# Mutating a nanobody against a nucleotidyltransferase

The nanobody covered a mixed surface on a nucleotidyltransferase from the Terrabacteria group: a cluster of acidic residues, a helical face of aliphatic and aromatic side chains, and loops bearing tryptophan and arginine. All structures and changes in binding described here were computed, not measured.

Target sequence: MLRDIAVGDRPLARGRLIAEIRAFLRRTGATEAILFGSYARGEARTWSDVDLIVISPRFQNLRFLDRLPALYDAWSILRPYPELLAYTPEEFEEARKQLGIERVAYREGIRITVDQPEAT

Starting nanobody: DVQLVESGGGLVQPGGSLRLSCAASGDISNIRSMGWYRQAPGKQRELVATILRLGYAKYADSVKGRFTISRDNAKNTVYLQMNSLRPEDTAVYYCNAIKGTYRDPGTEYWGQGTLVTVSS

The predicted pose of the binder on its target:
Amino acid sequence: MLRDIAVGDRPLARGRLIAEIRAFLRRTGATEAILFGSYARGEARTWSDVDLIVISPRFQNLRFLDRLPALYDAWSILRPYPELLAYTPEEFEEARKQLGIERVAYREGIRITVDQPEAT
Amino acid sequence: DVQLVESGGGLVQPGGSLRLSCAASGDISNIRSMGWYRQAPGKQRELVATILRLGYAKYADSVKGRFTISRDNAKNTVYLQMNSLRPEDTAVYYCNAIKGTYRDPGTEYWGQGTLVTVSS
């Protein structure tokens, strides 16, 4: 079931987005996400996509594009809609060493885990 | 600049079908998503369907199972196949595109709209 919680002419509040991302991680069994792009910078508009890297060892032995259908199916919000990249931890560590999107996400993104500070 | 041109609107009886087209031209690099919105008289414009560049699509609950968004990569055109049309689907349908990268909030482009009237 999809919810359209980015209604009207304001983007979804970042705190609500982070809570939805945490719920998404629980539904998919993924361990960590990195929110980057305009939502992470506080620059999002009502039409802005969510730029999200999902990191989990469970992607081991899946081809990159084969990881995405289940993740998209688990995304519960009609808008904003995510642009997803899915990596194992090892793949992400290697990818962030190169100039590109993953390094930017590593340096500038907001890390989100299912057990954010209050769980410990 | 991106230019969007819709076609395919018209008058149709309840239960009928229409196929809308939206051709994109101009500087079409970095289009992240395209979609369809609609606006009925006296109502707010609402998202109907969106499709990402990898082909993942999302739909408003009111049209799921009846409408299908698709794209033709060779023609830079997206389509909305509308089946089992109801009087409440009567609206002006607008094509929308979001252009940008993770470095910006994106730029929104709109077509001029095409009227769909569902009436007996």

Numbering runs sequentially along each chain and follows no antibody scheme. In the starting model, the binder's CDR1 met the target's acidic D49, D51 and E83. CDR2 lay against target L68, P69, Y72, L78 and Y81, while CDR3 followed the target's loop from R45 to S48 and reached its F36, I101 and V104. Each candidate was made from the best design so far and compared with it.

## P to M at position 105

In CDR3, P105 rested against target R45, and its backbone hydrogen-bonded to target S48. In simulations of the complex, the methionine variant was predicted to bind less favorably than the starting design. It could not be placed reliably, but proline's ring may have helped hold the loop in shape.

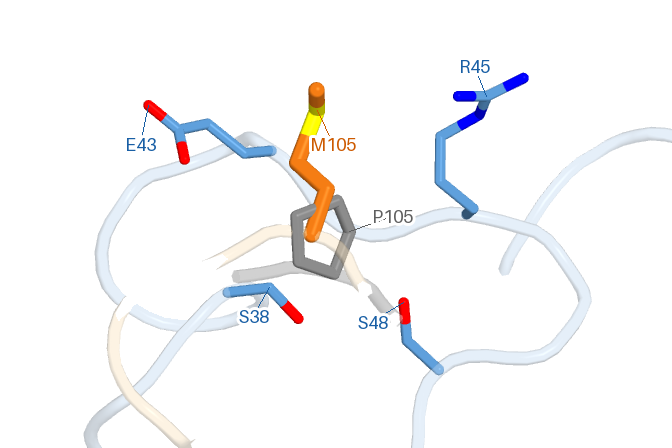
P to M at position 105, with the old side chain gray, the new one orange, and target S38, E43, R45 and S48 blue. In every panel, a dashed line is a polar contact in that particular model; only those that persist from model to model count as bonds in the text.

## R to L at position 103

The binder's R103 made a backbone hydrogen bond to target R41. Introducing leucine sharply lowered the predicted affinity and left the pose uncertain. Leucine could in principle make the same backbone bond, so that contact did not explain the loss.

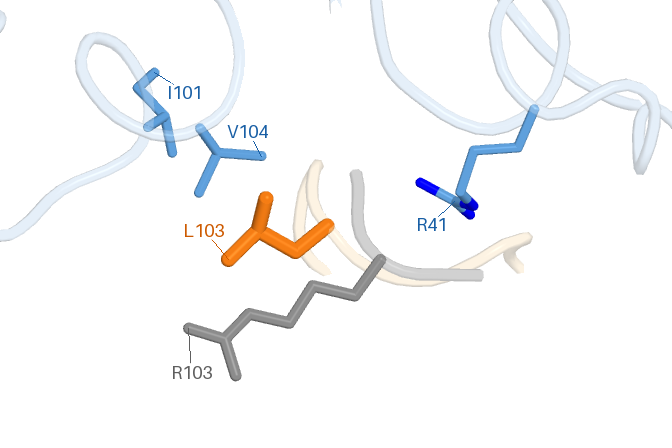
R to L at position 103, with target R41, I101 and V104.

## S to D at position 33

S33, in CDR1, only grazed target D49. Computed binding was much weaker with aspartate. No dependable pose emerged, though a new carboxylate beside the target's acidic cluster would probably be repelled.

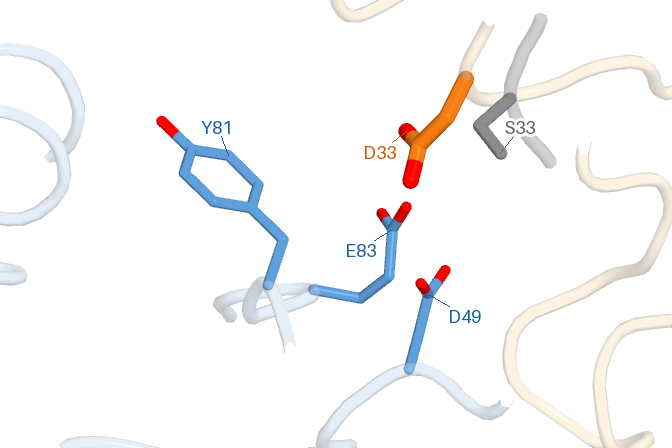
S to D at position 33, with target D49, Y81 and E83.

## Y to F at positions 56 and 59

In CDR2, Y56 lay on target L68, P69 and Y72, while Y59 brushed target L78. The double mutant was predicted to bind more favorably than the starting design and became the best design so far.

Both phenylalanines kept those contacts, and binder D61 gained one with target M1. Removing the hydroxyls while keeping the rings plausibly suited these largely nonpolar partners, although neither mutation could be credited separately.

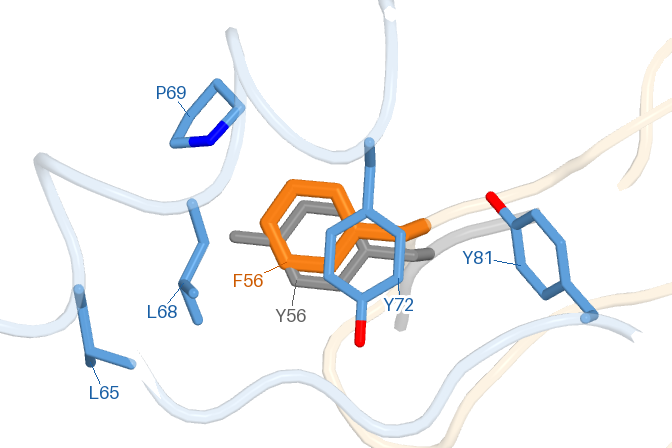
Y to F at position 56, with target L65, L68, P69, Y72 and Y81.

## E to R at position 108

E108, in CDR3, leaned against target W47. Putting arginine there greatly reduced the predicted affinity. The model settled on no trustworthy pose, so I could only suspect that a longer, positive side chain was poorly suited to target loops already carrying arginines.

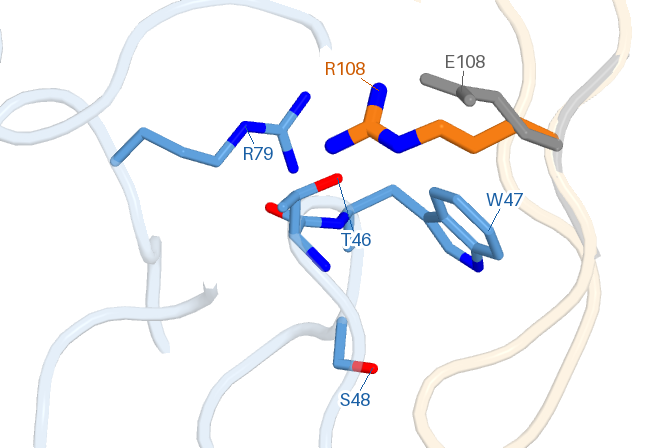
E to R at position 108, laid onto the earlier design's pose, with target T46, W47, S48 and R79.

## L to I at position 52

The binder's L52 sat against two target rings, Y72 and Y81. The calculation predicted tighter binding with isoleucine, and the mutation was carried forward.

I52 touched the same two tyrosines, while the contact between binder D61 and target M1 disappeared. Branching closer to the backbone may have fitted the rings better, but the contacts alone did not show why.

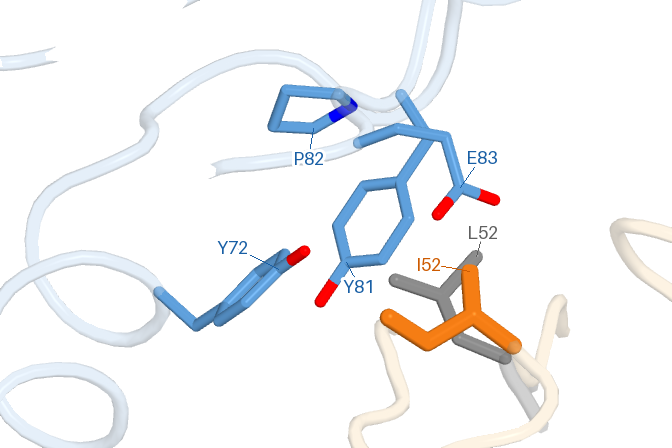
L to I at position 52, with target Y72, Y81, P82 and E83.

## R to H at position 32

In the best design so far, R32 of CDR1 formed salt bridges with target D49 and D51. From simulations of the complex, the histidine variant was expected to bind far less favorably. Its placement was unresolved, but histidine is shorter and mostly neutral, and so was unlikely to replace those bridges.

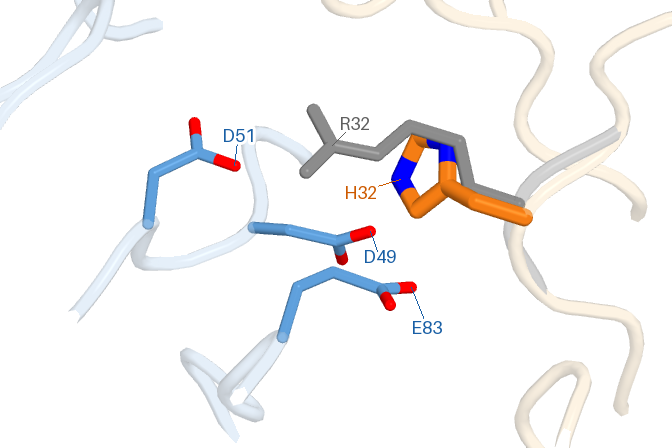
R to H at position 32, laid onto the earlier design's pose, with target D49, D51 and E83.

## K to W at position 58

K58, in CDR2, hydrogen-bonded to the backbone of target W75 and ran alongside target S76, I77, L78 and Y81. Introducing tryptophan cut the predicted affinity steeply, and no reliable complex was found. A rigid, bulky indole probably could not follow lysine's path to that backbone.

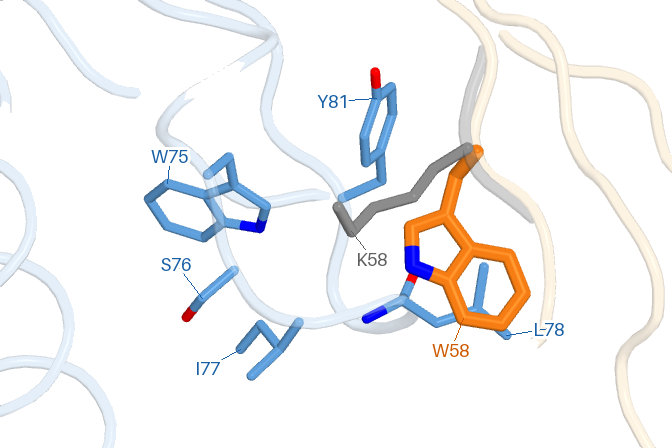
K to W at position 58, laid onto the earlier design's pose, with target W75, S76, I77, L78 and Y81.

## R to K at position 32 and L to F at position 54

Binder R32 bridged target D49 and D51, whereas binder L54 made only glancing contact with target L68. Computed binding for the pair of mutations was much weaker.

K32 lost both bridges and simply lay against target E83. F54 reached target L65 and L68, and binder R53 gained a salt bridge to target E83. The lost aspartate bridges were a likely cost, but this candidate could not separate the two mutations.

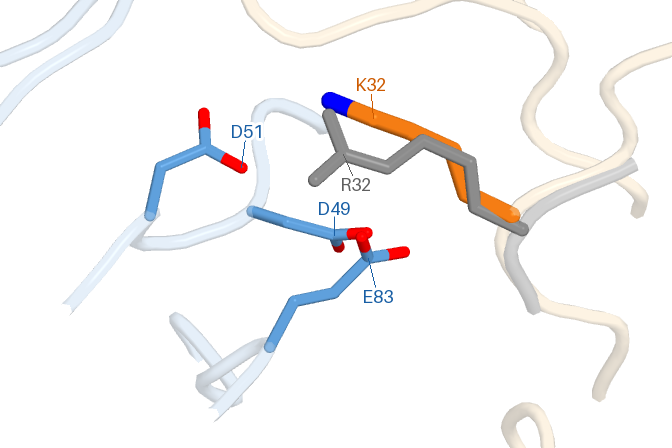
R to K at position 32, with target D49, D51 and E83.

## Y to E at position 102

Y102, in CDR3, nestled against target F36, I101 and V104, with a backbone hydrogen bond to target R41. The glutamate variant was predicted to bind far less favorably than the best design so far.

E102 kept the backbone bond and still touched target F36 and I101, but it lost V104 and met D51. Placing a carboxylate among hydrophobic residues and next to an aspartate probably cost both desolvation and repulsion.

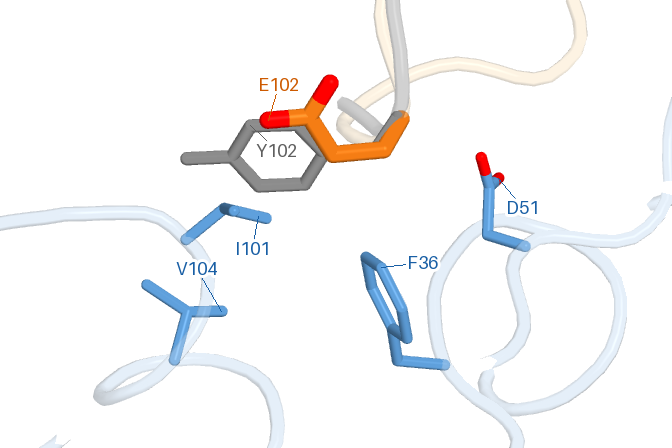
Y to E at position 102, with target F36, D51, I101 and V104.

## F to L at position 56

The binder's F56 covered L68, P69 and Y72 on a target helix. Replacing it with leucine lowered the predicted affinity by a wide margin.

L56 kept target L68 and Y72 but no longer reached P69, while binder R32 picked up a contact with target E83. Hydrophobicity alone seemed insufficient here, and a broad, flat ring probably covered the helix better.

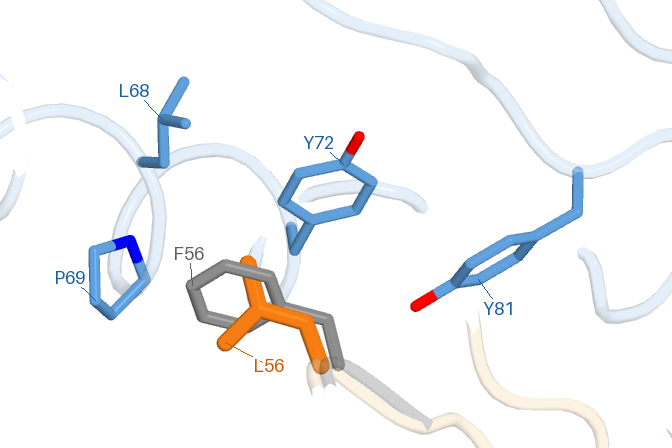
F to L at position 56, with target L68, P69, Y72 and Y81.

## Y to I at position 102 and E to I at position 108

Binder Y102 touched target F36, I101 and V104 and bonded through its backbone to target R41, while binder E108 lay on target W47. With both isoleucines, computed binding was weaker.

I102 kept target F36 and I101 but lost V104 and the R41 bond, and I108 stayed on W47. Binder Y37 gained a contact with target V7, and target S38 acquired a backbone hydrogen bond with binder R103 and a contact with binder P105. CDR3 may have shifted without making up for the missing ring, though either mutation could have contributed.

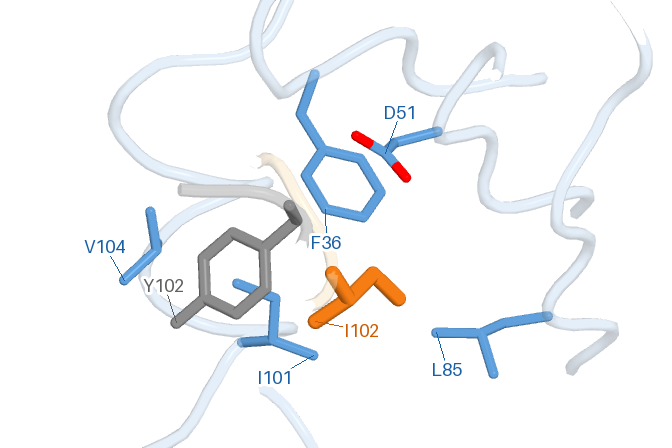
Y to I at position 102, with target F36, D51, L85, I101 and V104.

## F to L at position 59

The binder's F59 only skimmed target L78. In simulations of the complex, the leucine variant was predicted to bind more favorably, and it became the best design so far. L59 touched L78 just as lightly, so its contacts did not explain the gain. An indirect effect on the seating of CDR2 was possible.

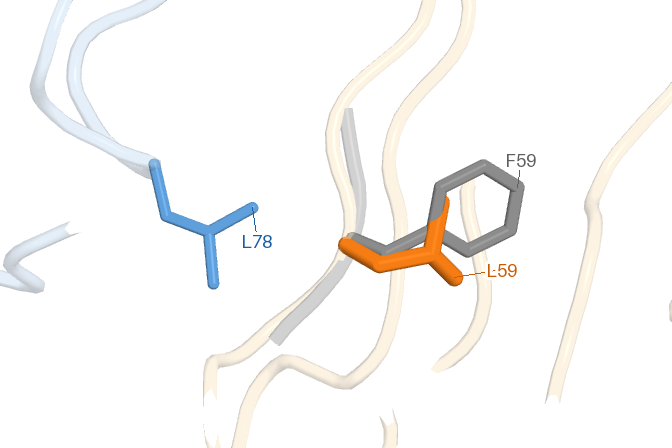
F to L at position 59, with target L78.

## I to L at position 52

This candidate restored the original residue where binder I52 met target Y72 and Y81. Reintroducing leucine lowered the predicted affinity, so isoleucine stayed.

L52 touched the same rings. Elsewhere, binder R32 gained a salt bridge to target E83, and binder Y102 lost a contact it had acquired with target D51. Isoleucine had now been favored in two backgrounds, which suggested a preference for its shape.

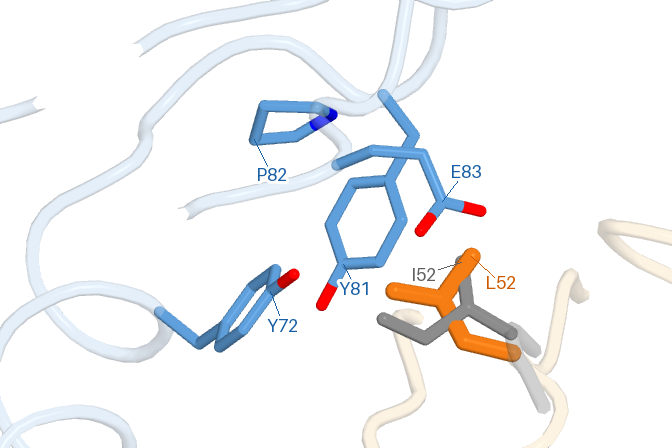
I to L at position 52, with target Y72, Y81, P82 and E83.

## R to P at position 32

Binder R32 still paired with target D49 and D51. Computed binding was much weaker with proline, and no convincing pose was found. Proline offered no charge to the aspartates and may also have distorted CDR1.

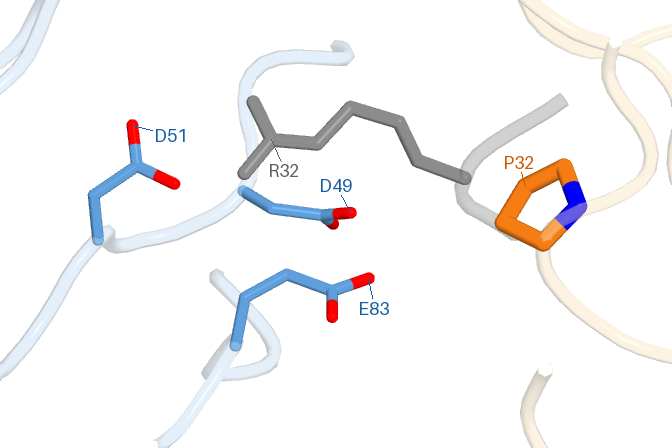
R to P at position 32, laid onto the earlier design's pose, with target D49, D51 and E83.

## R to K at position 32

Here lysine, with no accompanying mutation, replaced the arginine bridging target D49 and D51. This variant was predicted to bind less favorably than the best design so far.

K32 retained only the bridge to D49, and binder Y102 also lost touch with target D51. Arginine's broad guanidinium group apparently spanned two carboxylates where lysine's amine served one. The loss was smaller than when lysine came with F54, hinting that F54 had added a cost, although the backgrounds also differed at position 59.

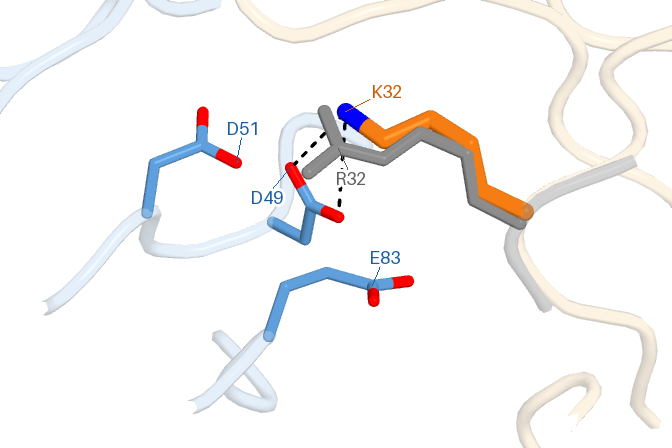
R to K at position 32, with target D49, D51 and E83.

## The final design and what the target favored

The best design overall carried L to I at position 52, Y to F at position 56 and Y to L at position 59, the last by way of phenylalanine. It was predicted to bind far better than the starting nanobody, and its interface was modelled with confidence.

Final nanobody: DVQLVESGGGLVQPGGSLRLSCAASGDISNIRSMGWYRQAPGKQRELVATIIRLGFAKLADSVKGRFTISRDNAKNTVYLQMNSLRPEDTAVYYCNAIKGTYRDPGTEYWGQGTLVTVSS

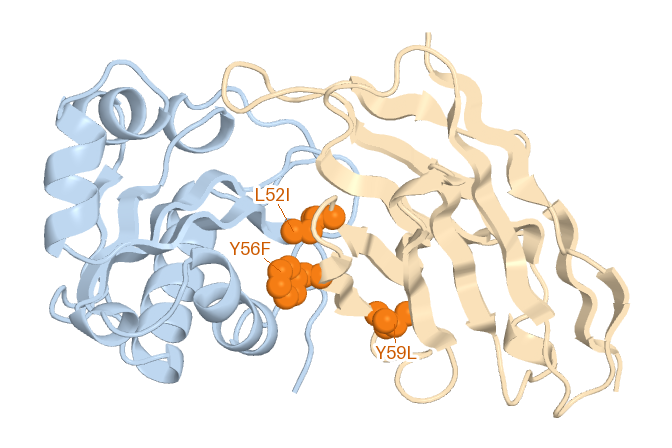
The final complex, with the target pale blue, the binder pale orange, and side chains that differ from the start as orange spheres.

All the retained mutations lay in CDR2. There the predictions favored isoleucine at position 52 against target Y72 and Y81, an aromatic ring at 56 across target L68, P69 and Y72, and leucine at the peripheral position 59. They also favored keeping a slender lysine at 58 to reach the backbone of target W75.

Elsewhere, the predictions favored the original residues: arginine at 32 to bridge target D49 and D51, and tyrosine at 102 against target F36, I101 and V104. Binder R103 and P105, whose backbones bonded to the target, and binder E108, which lay on target W47, were also best left alone among the options tried.

The models argued against acidic residues at binder positions 33 and 102, near the target's carboxylates, and against arginine at 108, a bulky ring at 58 or loss of the ring at 56. Even at position 32, where lysine preserved the charge, they preferred the side chain that could engage both aspartates.